The target is the type VI secretion system secreted protein Hcp from Bosea.

Target sequence: MAAEDIHLKLESPSVEGDSTVKGHEKELALQSWSFGANQTASMHEATGGGKGKSSFSDVQCFMRADTASVTLLQFLAKGTHIGKGTLIQRKAGDKPLDFVTLIMEEIIVSSVSLSGSGDEATVSFSLNFAKFEYKFAAQDAKGNKGKEPSFKYDIAKVDAA

Starting nanobody, numbered sequentially along the chain: QVQLAESGGGLVQAGGSLRLSCAASGRTSRLYAMGWFRQAPGKERDFVAGIRWFSGTTYYADSVKGRFTITRDNYKNTLYLQMDSLKPEDTAVYYCKGLVRSSGYQGTDDVWGQGTLVTVSS

Structure prediction before any mutation:
Amino acid sequence: MAAEDIHLKLESPSVEGDSTVKGHEKELALQSWSFGANQTASMHEATGGGKGKSSFSDVQCFMRADTASVTLLQFLAKGTHIGKGTLIQRKAGDKPLDFVTLIMEEIIVSSVSLSGSGDEATVSFSLNFAKFEYKFAAQDAKGNKGKEPSFKYDIAKVDAA
Amino acid sequence: QVQLAESGGGLVQAGGSLRLSCAASGRTSRLYAMGWFRQAPGKERDFVAGIRWFSGTTYYADSVKGRFTITRDNYKNTLYLQMDSLKPEDTAVYYCKGLVRSSGYQGTDDVWGQGTLVTVSS
């Protein structure tokens, strides 16, 4: 079976889920994630040049409800700060590859939505963070891990006027 | 959402000390960082010192390193600036700044206090 898997580790304090996947024990096993950015620019400045500002969405996560759902709701209610979060997406196959890594720092849980039907429950949640690093690993012609460029950004630059 | 109020400014002789306070109120769980800026007459507002609110990592302008110390009390939501070995060049209005998480999006809203005057006489 060639299946992708997605794991999110939240630390300091931890949010423990029910994953039993080797190397990702007790992490949150996600069904999907999304993250985006945009830039706003103005072309109407008297001296030219825009006053555009980059904005980044919260990371949106979707998973089957597990024991982490209670912790996520508690952290939302209290405004608890989580020091670090690591999201890893792996492409399965003959040579498994962690092809997406998203590292987040200074995190709060910004939303939690619980849904149930019959004997199933799901949770959607979002993470707001102050700093992140996004990595993407290419796969080379032989199927091995190739280049892994990264992008780091600090949303909370404290020394800017 | 978040309101800032400075206190502790005043007149002091060169070589003296002052401690500034900045009380944060409102939705303070949304703070990323806080800092102090100062503006001398006829000049731009300059960075003095900053602190990441939860990690406690500190930053200082070169002109104040070794003389000023920034600290915070997360329980009281109060930022402090201990200013030692004051010089006439430190005379300025000191402003507290907060970087606040934007609602629903990753970004910051800057929040400023009213300022507190520090005068250092020779």

All structures and binding outcomes here come from a prediction model, and none has been measured in an assay.

The first design makes three changes in CDR3: R101G, G104N and G107E. The binder's Arg101 hydrogen-bonds to the target's His81, Asn128 and Glu106 backbone and lies against Ile108. Of the two glycines, Gly104 grazes the target's Asp58 and Gly107 has no steady partner. The computed result is weaker binding than the starting nanobody's, so that remains the incumbent. No reliable pose emerges. Losing arginine's long, hydrogen-bonding side chain is a plausible cause, though the glycine replacements may also matter.

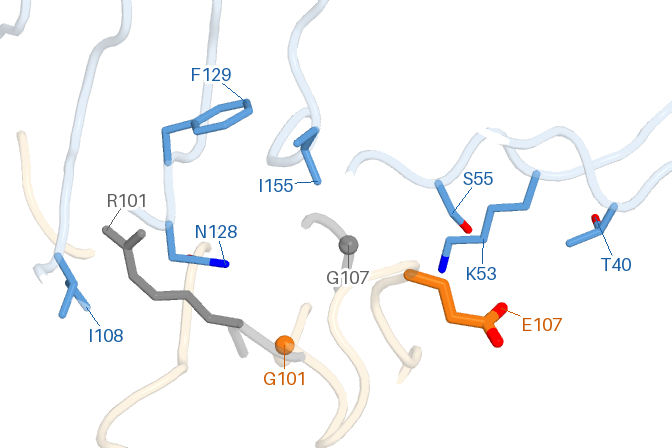
R101G and G107E, with old side chains in gray, new ones in orange and target residues, including Ile108, Asn128 and Phe129, in blue. These views use one predicted model apiece and draw its polar contacts as dashes; the text follows the consensus of the predictions, so the two can differ.

Y32M alters CDR1, where the tyrosine hydrogen-bonds to the target's Asn128 and Phe129 backbone and rests on Phe129, Ala130 and Ala156. For this variant, we'd expect stronger binding than the incumbent's, and it takes over. Met32 gives up the hydrogen bonds but still touches both alanines, while the binder's Phe37 and Lys97 reach the target's Val158, and Tyr59 reaches Lys157. A flexible, nonpolar side chain may let the binder settle better against this patch.

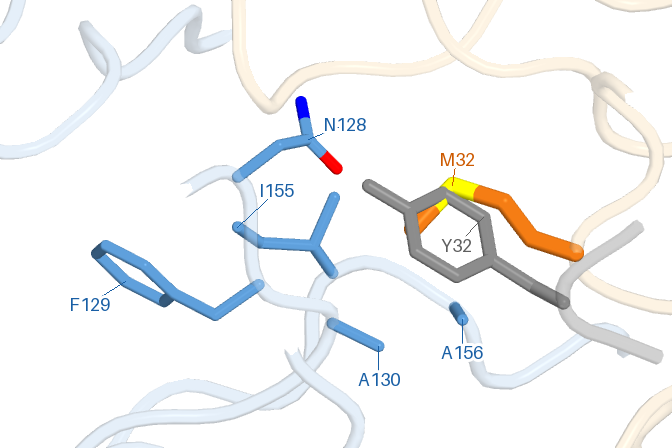
Y32M beside target residues Asn128, Phe129, Ala130 and Ala156.

Next come F54L in CDR2 and L99A in CDR3. The binder's Phe54 leans on the target's His81, and Leu99 covers Ala156 and Val158. The model expects binding to fall, and the pair is dropped. It cannot place the binder with confidence. Shortening Leu99 could leave a hydrophobic patch uncovered, but its effect cannot be separated from that of F54L.

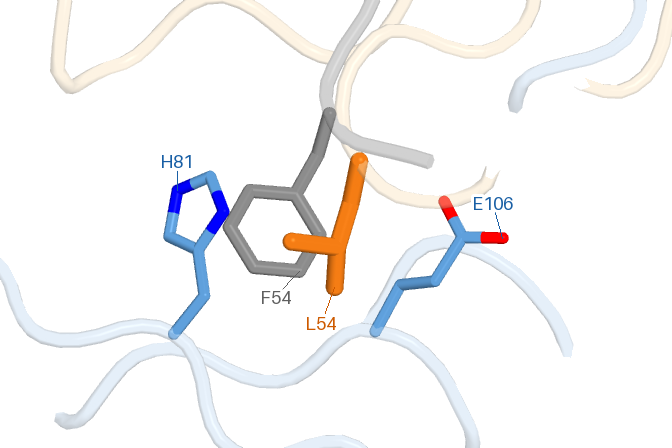
F54L near target residues His81 and Glu106.

R52E reverses a charge in CDR2, where the arginine forms salt bridges with the target's Glu106 and Asp154. This change is predicted to weaken binding greatly and is not kept. There is no dependable pose to inspect. Trading attraction for repulsion beside two acidic residues may be more than the binder can absorb with the rest of its sequence as it stands.

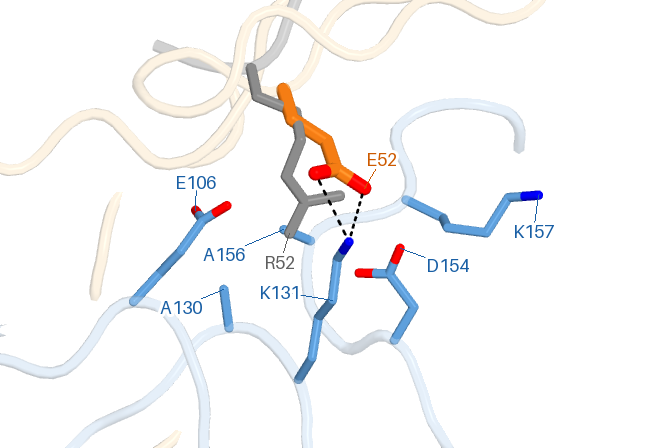
R52E with target residues Glu106, Lys131 and Asp154.

Another design combines R52V and Y59N in CDR2 with G107A in CDR3. Besides Arg52 and its salt bridges, this involves Tyr59, which lies on the target's Lys157, and Gly107, which brushes Phe56. By the prediction, the combination probably impairs binding, so the incumbent stays. The pose is again uncertain. Valine cannot form salt bridges, but any of the three changes could contribute.

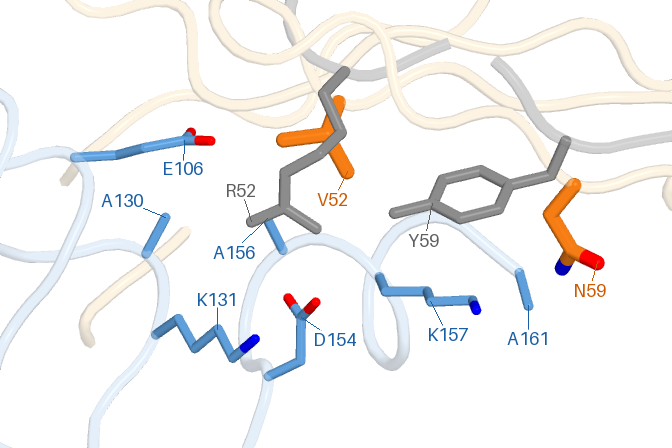
R52V and Y59N among target residues Glu106, Asp154 and Lys157.

R52E is now paired with Y105Q in CDR3. The binder's Arg52 still bridges to the target's Glu106 and Asp154, while Tyr105 only skims Phe56 and Asp58. The computation gives much tighter binding, making this the incumbent. Glu52 remains close to the two acids but finds a salt bridge with the target's Lys131 and touches Ala156. Gln105 barely meets the target's Ser57, and Met32 adds Ile155. Since R52E alone loses, Y105Q makes the difference in this background, although its slight contact does not explain how. Perhaps removing the bulky ring lets CDR3 and the whole binder sit differently.

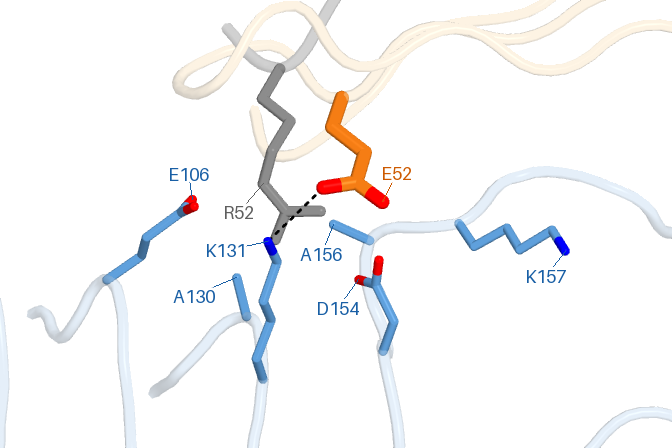
R52E amid target residues Glu106, Lys131, Asp154 and Ala156.

G35A in CDR1 comes with R101S and S103R in CDR3. The binder's Gly35 just reaches the target's Val158, and Ser103 grazes Asp58 and Ser110. Arg101 lies on Ile108 and hydrogen-bonds to Asn128 and the Glu106 backbone. We'd expect this variant to bind far more weakly than the incumbent, and it is set aside. No convincing pose is found. Serine is probably too short to do Arg101's job, though the other changes cloud that reading.

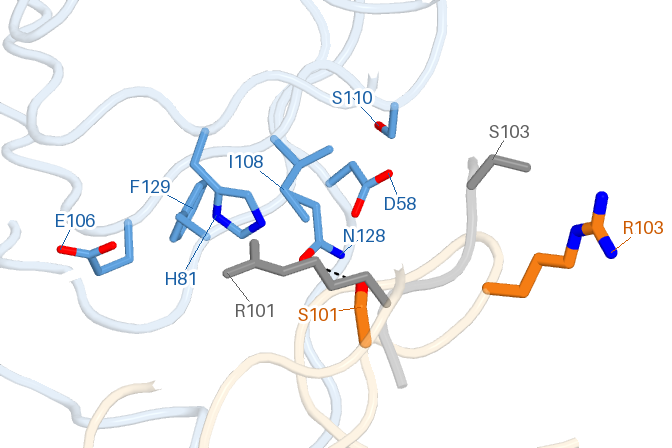
R101S and S103R near target residues Asp58, Glu106, Ile108 and Asn128.

M32Y and E52R restore two starting residues while retaining Gln105. In the incumbent, Met32 sits on the target's Ala130, Ile155 and Ala156, and Glu52 pairs with Lys131. The model expects binding to fall sharply, so neither reversion stays. Tyr32 regains its hydrogen bonds and Arg52 its salt bridges. However, the binder's Ala33 leaves the target's Ala156, Gly107 loses a backbone hydrogen bond to Asn128, and Asp110 loses a salt bridge to Lys53. Good local chemistry seems to cost fit elsewhere, and Y105Q alone does not reproduce the earlier gain.

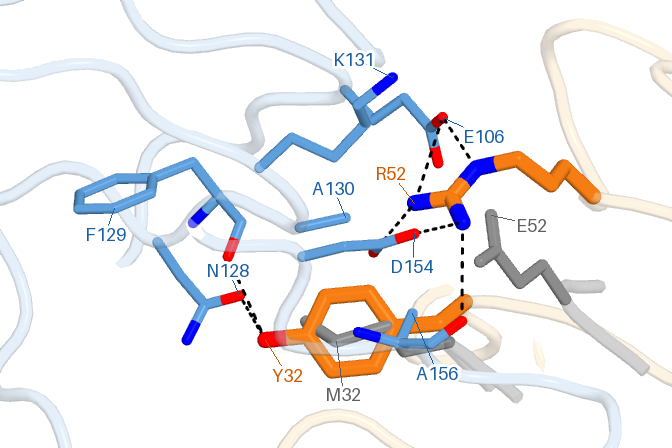
M32Y and E52R with target residues Glu106, Asn128, Lys131 and Asp154.

G107V adds a branched side chain to CDR3, at a glycine whose backbone hydrogen-bonds to the target's Asn128. It is predicted to weaken binding severely and is discarded. Val107 keeps that bond, adds a backbone bond to the target's Phe56, and nestles against Phe56, Ser57 and Ile155. These contacts do not account for the loss. The loop may need a backbone shape that glycine adopts more easily than valine.

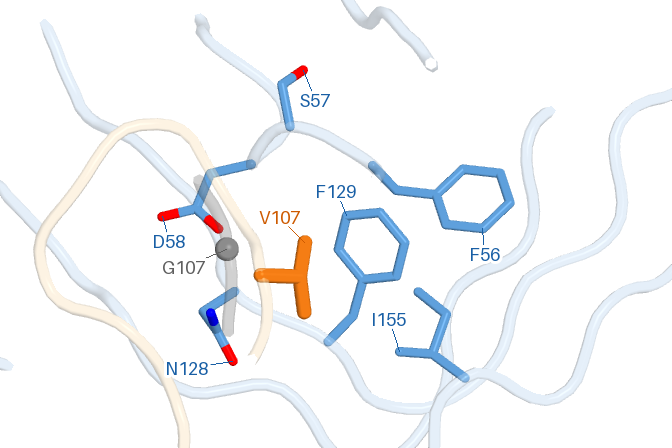
G107V beside target residues Phe56, Ser57, Asn128 and Ile155.

Y59N is tried alone, at a CDR2 tyrosine that now hydrogen-bonds to the target's Asp154 and rests on Lys157. The prediction is that it probably impairs binding a great deal, and Tyr59 stays. Asn59 instead bonds to the target's Val158 backbone, and Arg101 gains a bond to the Asn128 backbone. In this setting, those gains apparently cannot replace the tyrosine's reach and broad surface.

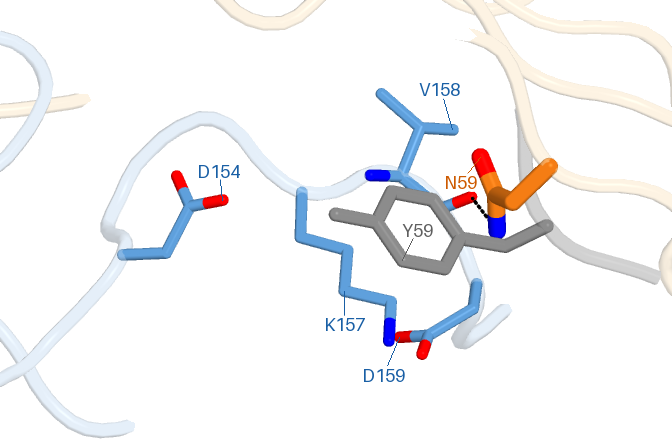
Y59N near target residues Asp154, Lys157 and Val158.

S29L in CDR1 joins S102N and G104S in CDR3. The binder's Ser29 brushes the target's Ile108, Ser102 brushes Asp58 and Asn128, and the Gly104 backbone hydrogen-bonds to Asp58. Computed binding is weaker, leaving the incumbent in place. None of the new residues holds a steady contact. Gly107 picks up a bond to the target's Asp58, but Arg101 loses its bond to the Glu106 backbone, suggesting that a small rearrangement of CDR3 is costly.

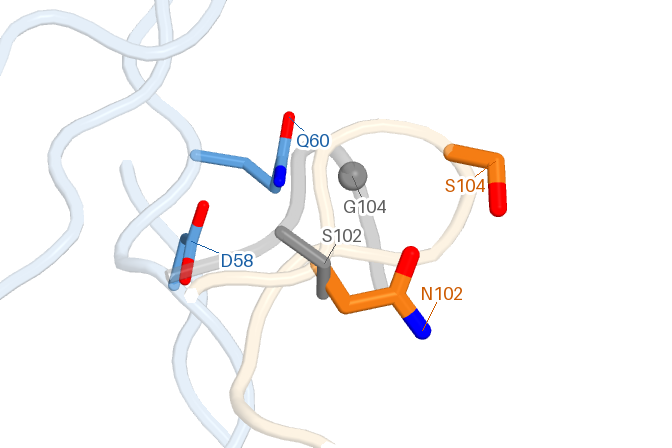
S102N and G104S by target residues Asp58 and Gln60.

F54V and Y59N in CDR2 are combined with G104R in CDR3. The binder's Phe54 covers the target's His81 and Glu106, Tyr59 engages Asp154 and Lys157, and Gly104 bonds to Asp58. Here we'd expect stronger binding than the incumbent's, and all three changes are carried forward. Val54 still touches the target's Glu106, Asn59 meets Lys157 and bonds to the Val158 backbone, and Arg104 has no steady partner. Elsewhere, Gln105 forms a backbone-to-backbone bond with the target's Asp58 and Arg101 bonds to the Asn128 backbone, while Phe37 leaves Asp159. Because Y59N alone loses, one or both companions must tip the balance, possibly by reseating CDR3.

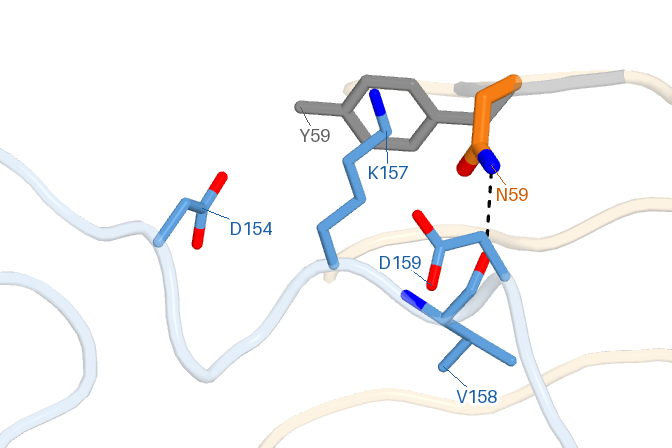
Y59N alongside target residues Asp154, Lys157, Val158 and Asp159.

E52S removes the CDR2 glutamate that pairs with the target's Lys131, touches Ala156 and sits near Glu106 and Asp154. The model expects binding to fall, so Glu52 is retained. Ser52 bonds to the target's Ala156 backbone, but the salt bridge is gone. In CDR3, Gln105 lets go of the target's Asp58 and Ser111, while Gln106 takes up Ser57 and Asp58. With this loop, the Lys131 pairing appears to outweigh the nearby repulsion.

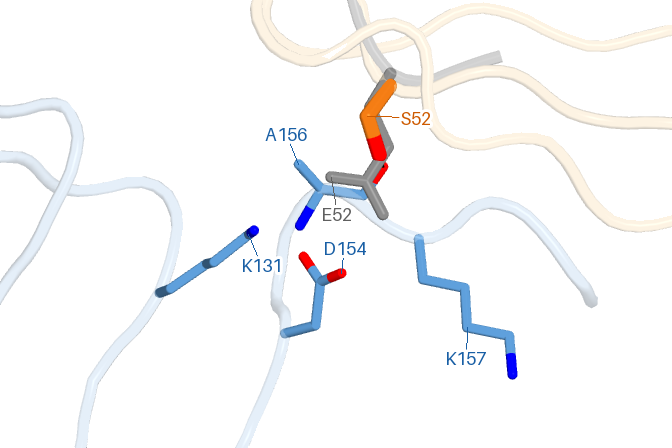
E52S with target residues Lys131, Asp154 and Ala156.

R101Y and T108A both lie in CDR3. The binder's Arg101 bonds to the target's Asn128 and Glu106 and lies across Ile108, whereas Thr108 scarcely touches Ile155. The pair is predicted to weaken binding greatly and is not adopted. Tyr101 keeps the Glu106 backbone bond and adds packing on the target's Phe129, but makes no hydrogen bond to Asn128. Ala108 still grazes Ile155. The pose shifts, and Gln105 loses Asp58 and Ser111. The missing Asn128 bonds are a likely cause, though T108A may share the responsibility.

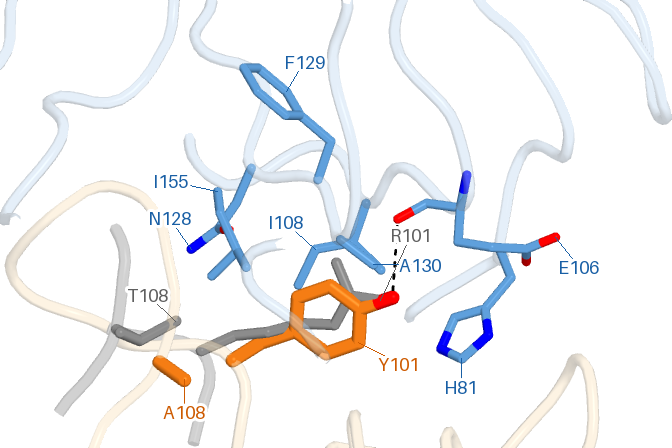
R101Y and T108A among target residues Glu106, Ile108, Asn128, Phe129 and Ile155.

Q106Y and G107V enlarge neighboring CDR3 residues. The binder's Gln106 skims the target from Ser55 to Asp58, and the Gly107 backbone bonds to Asp58 and Asn128. According to the model, this probably impairs binding severely, and the incumbent stands. No trustworthy pose results. This fits the earlier loss with G107V alone and leaves the tyrosine's role unknown.

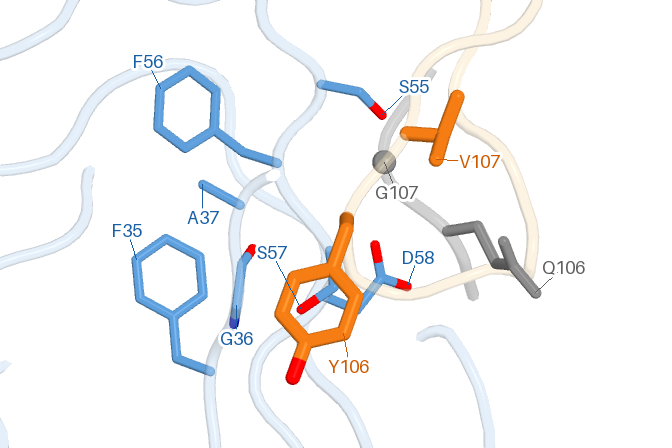
Q106Y and G107V laid onto the earlier design's pose, beside target residues Ser55, Phe56, Ser57 and Asp58.

The best design overall carries Y32M, R52E, F54V, Y59N, G104R and Y105Q. It has a confidently modelled interface and is predicted to bind far better than the starting nanobody.

Final sequence: QVQLAESGGGLVQAGGSLRLSCAASGRTSRLMAMGWFRQAPGKERDFVAGIEWVSGTTNYADSVKGRFTITRDNYKNTLYLQMDSLKPEDTAVYYCKGLVRSSRQQGTDDVWGQGTLVTVSS

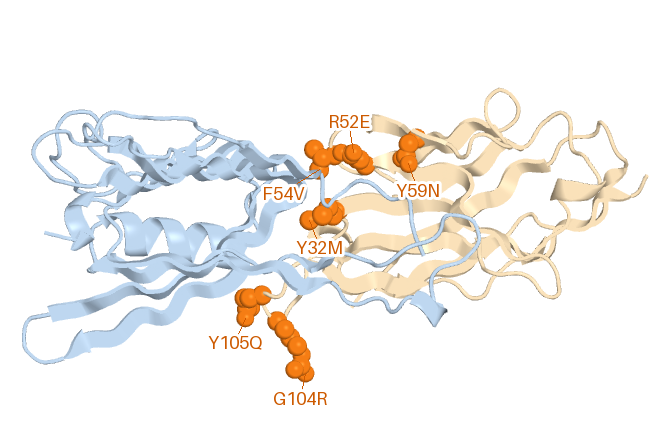
The final complex, with the target in pale blue, the binder in pale orange and side chains that differ from the start as orange spheres.

For this target, the predictions favor nonpolar cover over Ala130 and the stretch from Ile155 to Ala161. The binder supplies it with a flexible Met32, along with Ala33, Leu99 and the framework's Phe37, Phe47 and Trp112. Around this patch, Lys97 bonds to the target's Ala160 backbone and Asp110 pairs with Lys53. Of these binder positions, only 32 is tested alone.

The predictions also favor a long hydrogen-bond donor, arginine, at binder position 101, facing the target's Glu106, Ile108 and Asn128. Every design replacing it loses, though always with other changes present. Glycine suits position 107, where the backbone bonds to the target's Asp58 and Asn128, and glutamine suits 105, against Asp58, Ser110 and Ser111.

Other preferences are conditional. The binder's Glu52, paired with the target's Lys131, is favored alongside Gln105, and Asn59 is favored in the company of Val54 and Arg104. The predictions argue against introducing either Glu52 or Asn59 alone, adding bulk at 107, removing Arg101, or judging a change solely by the contacts it gains.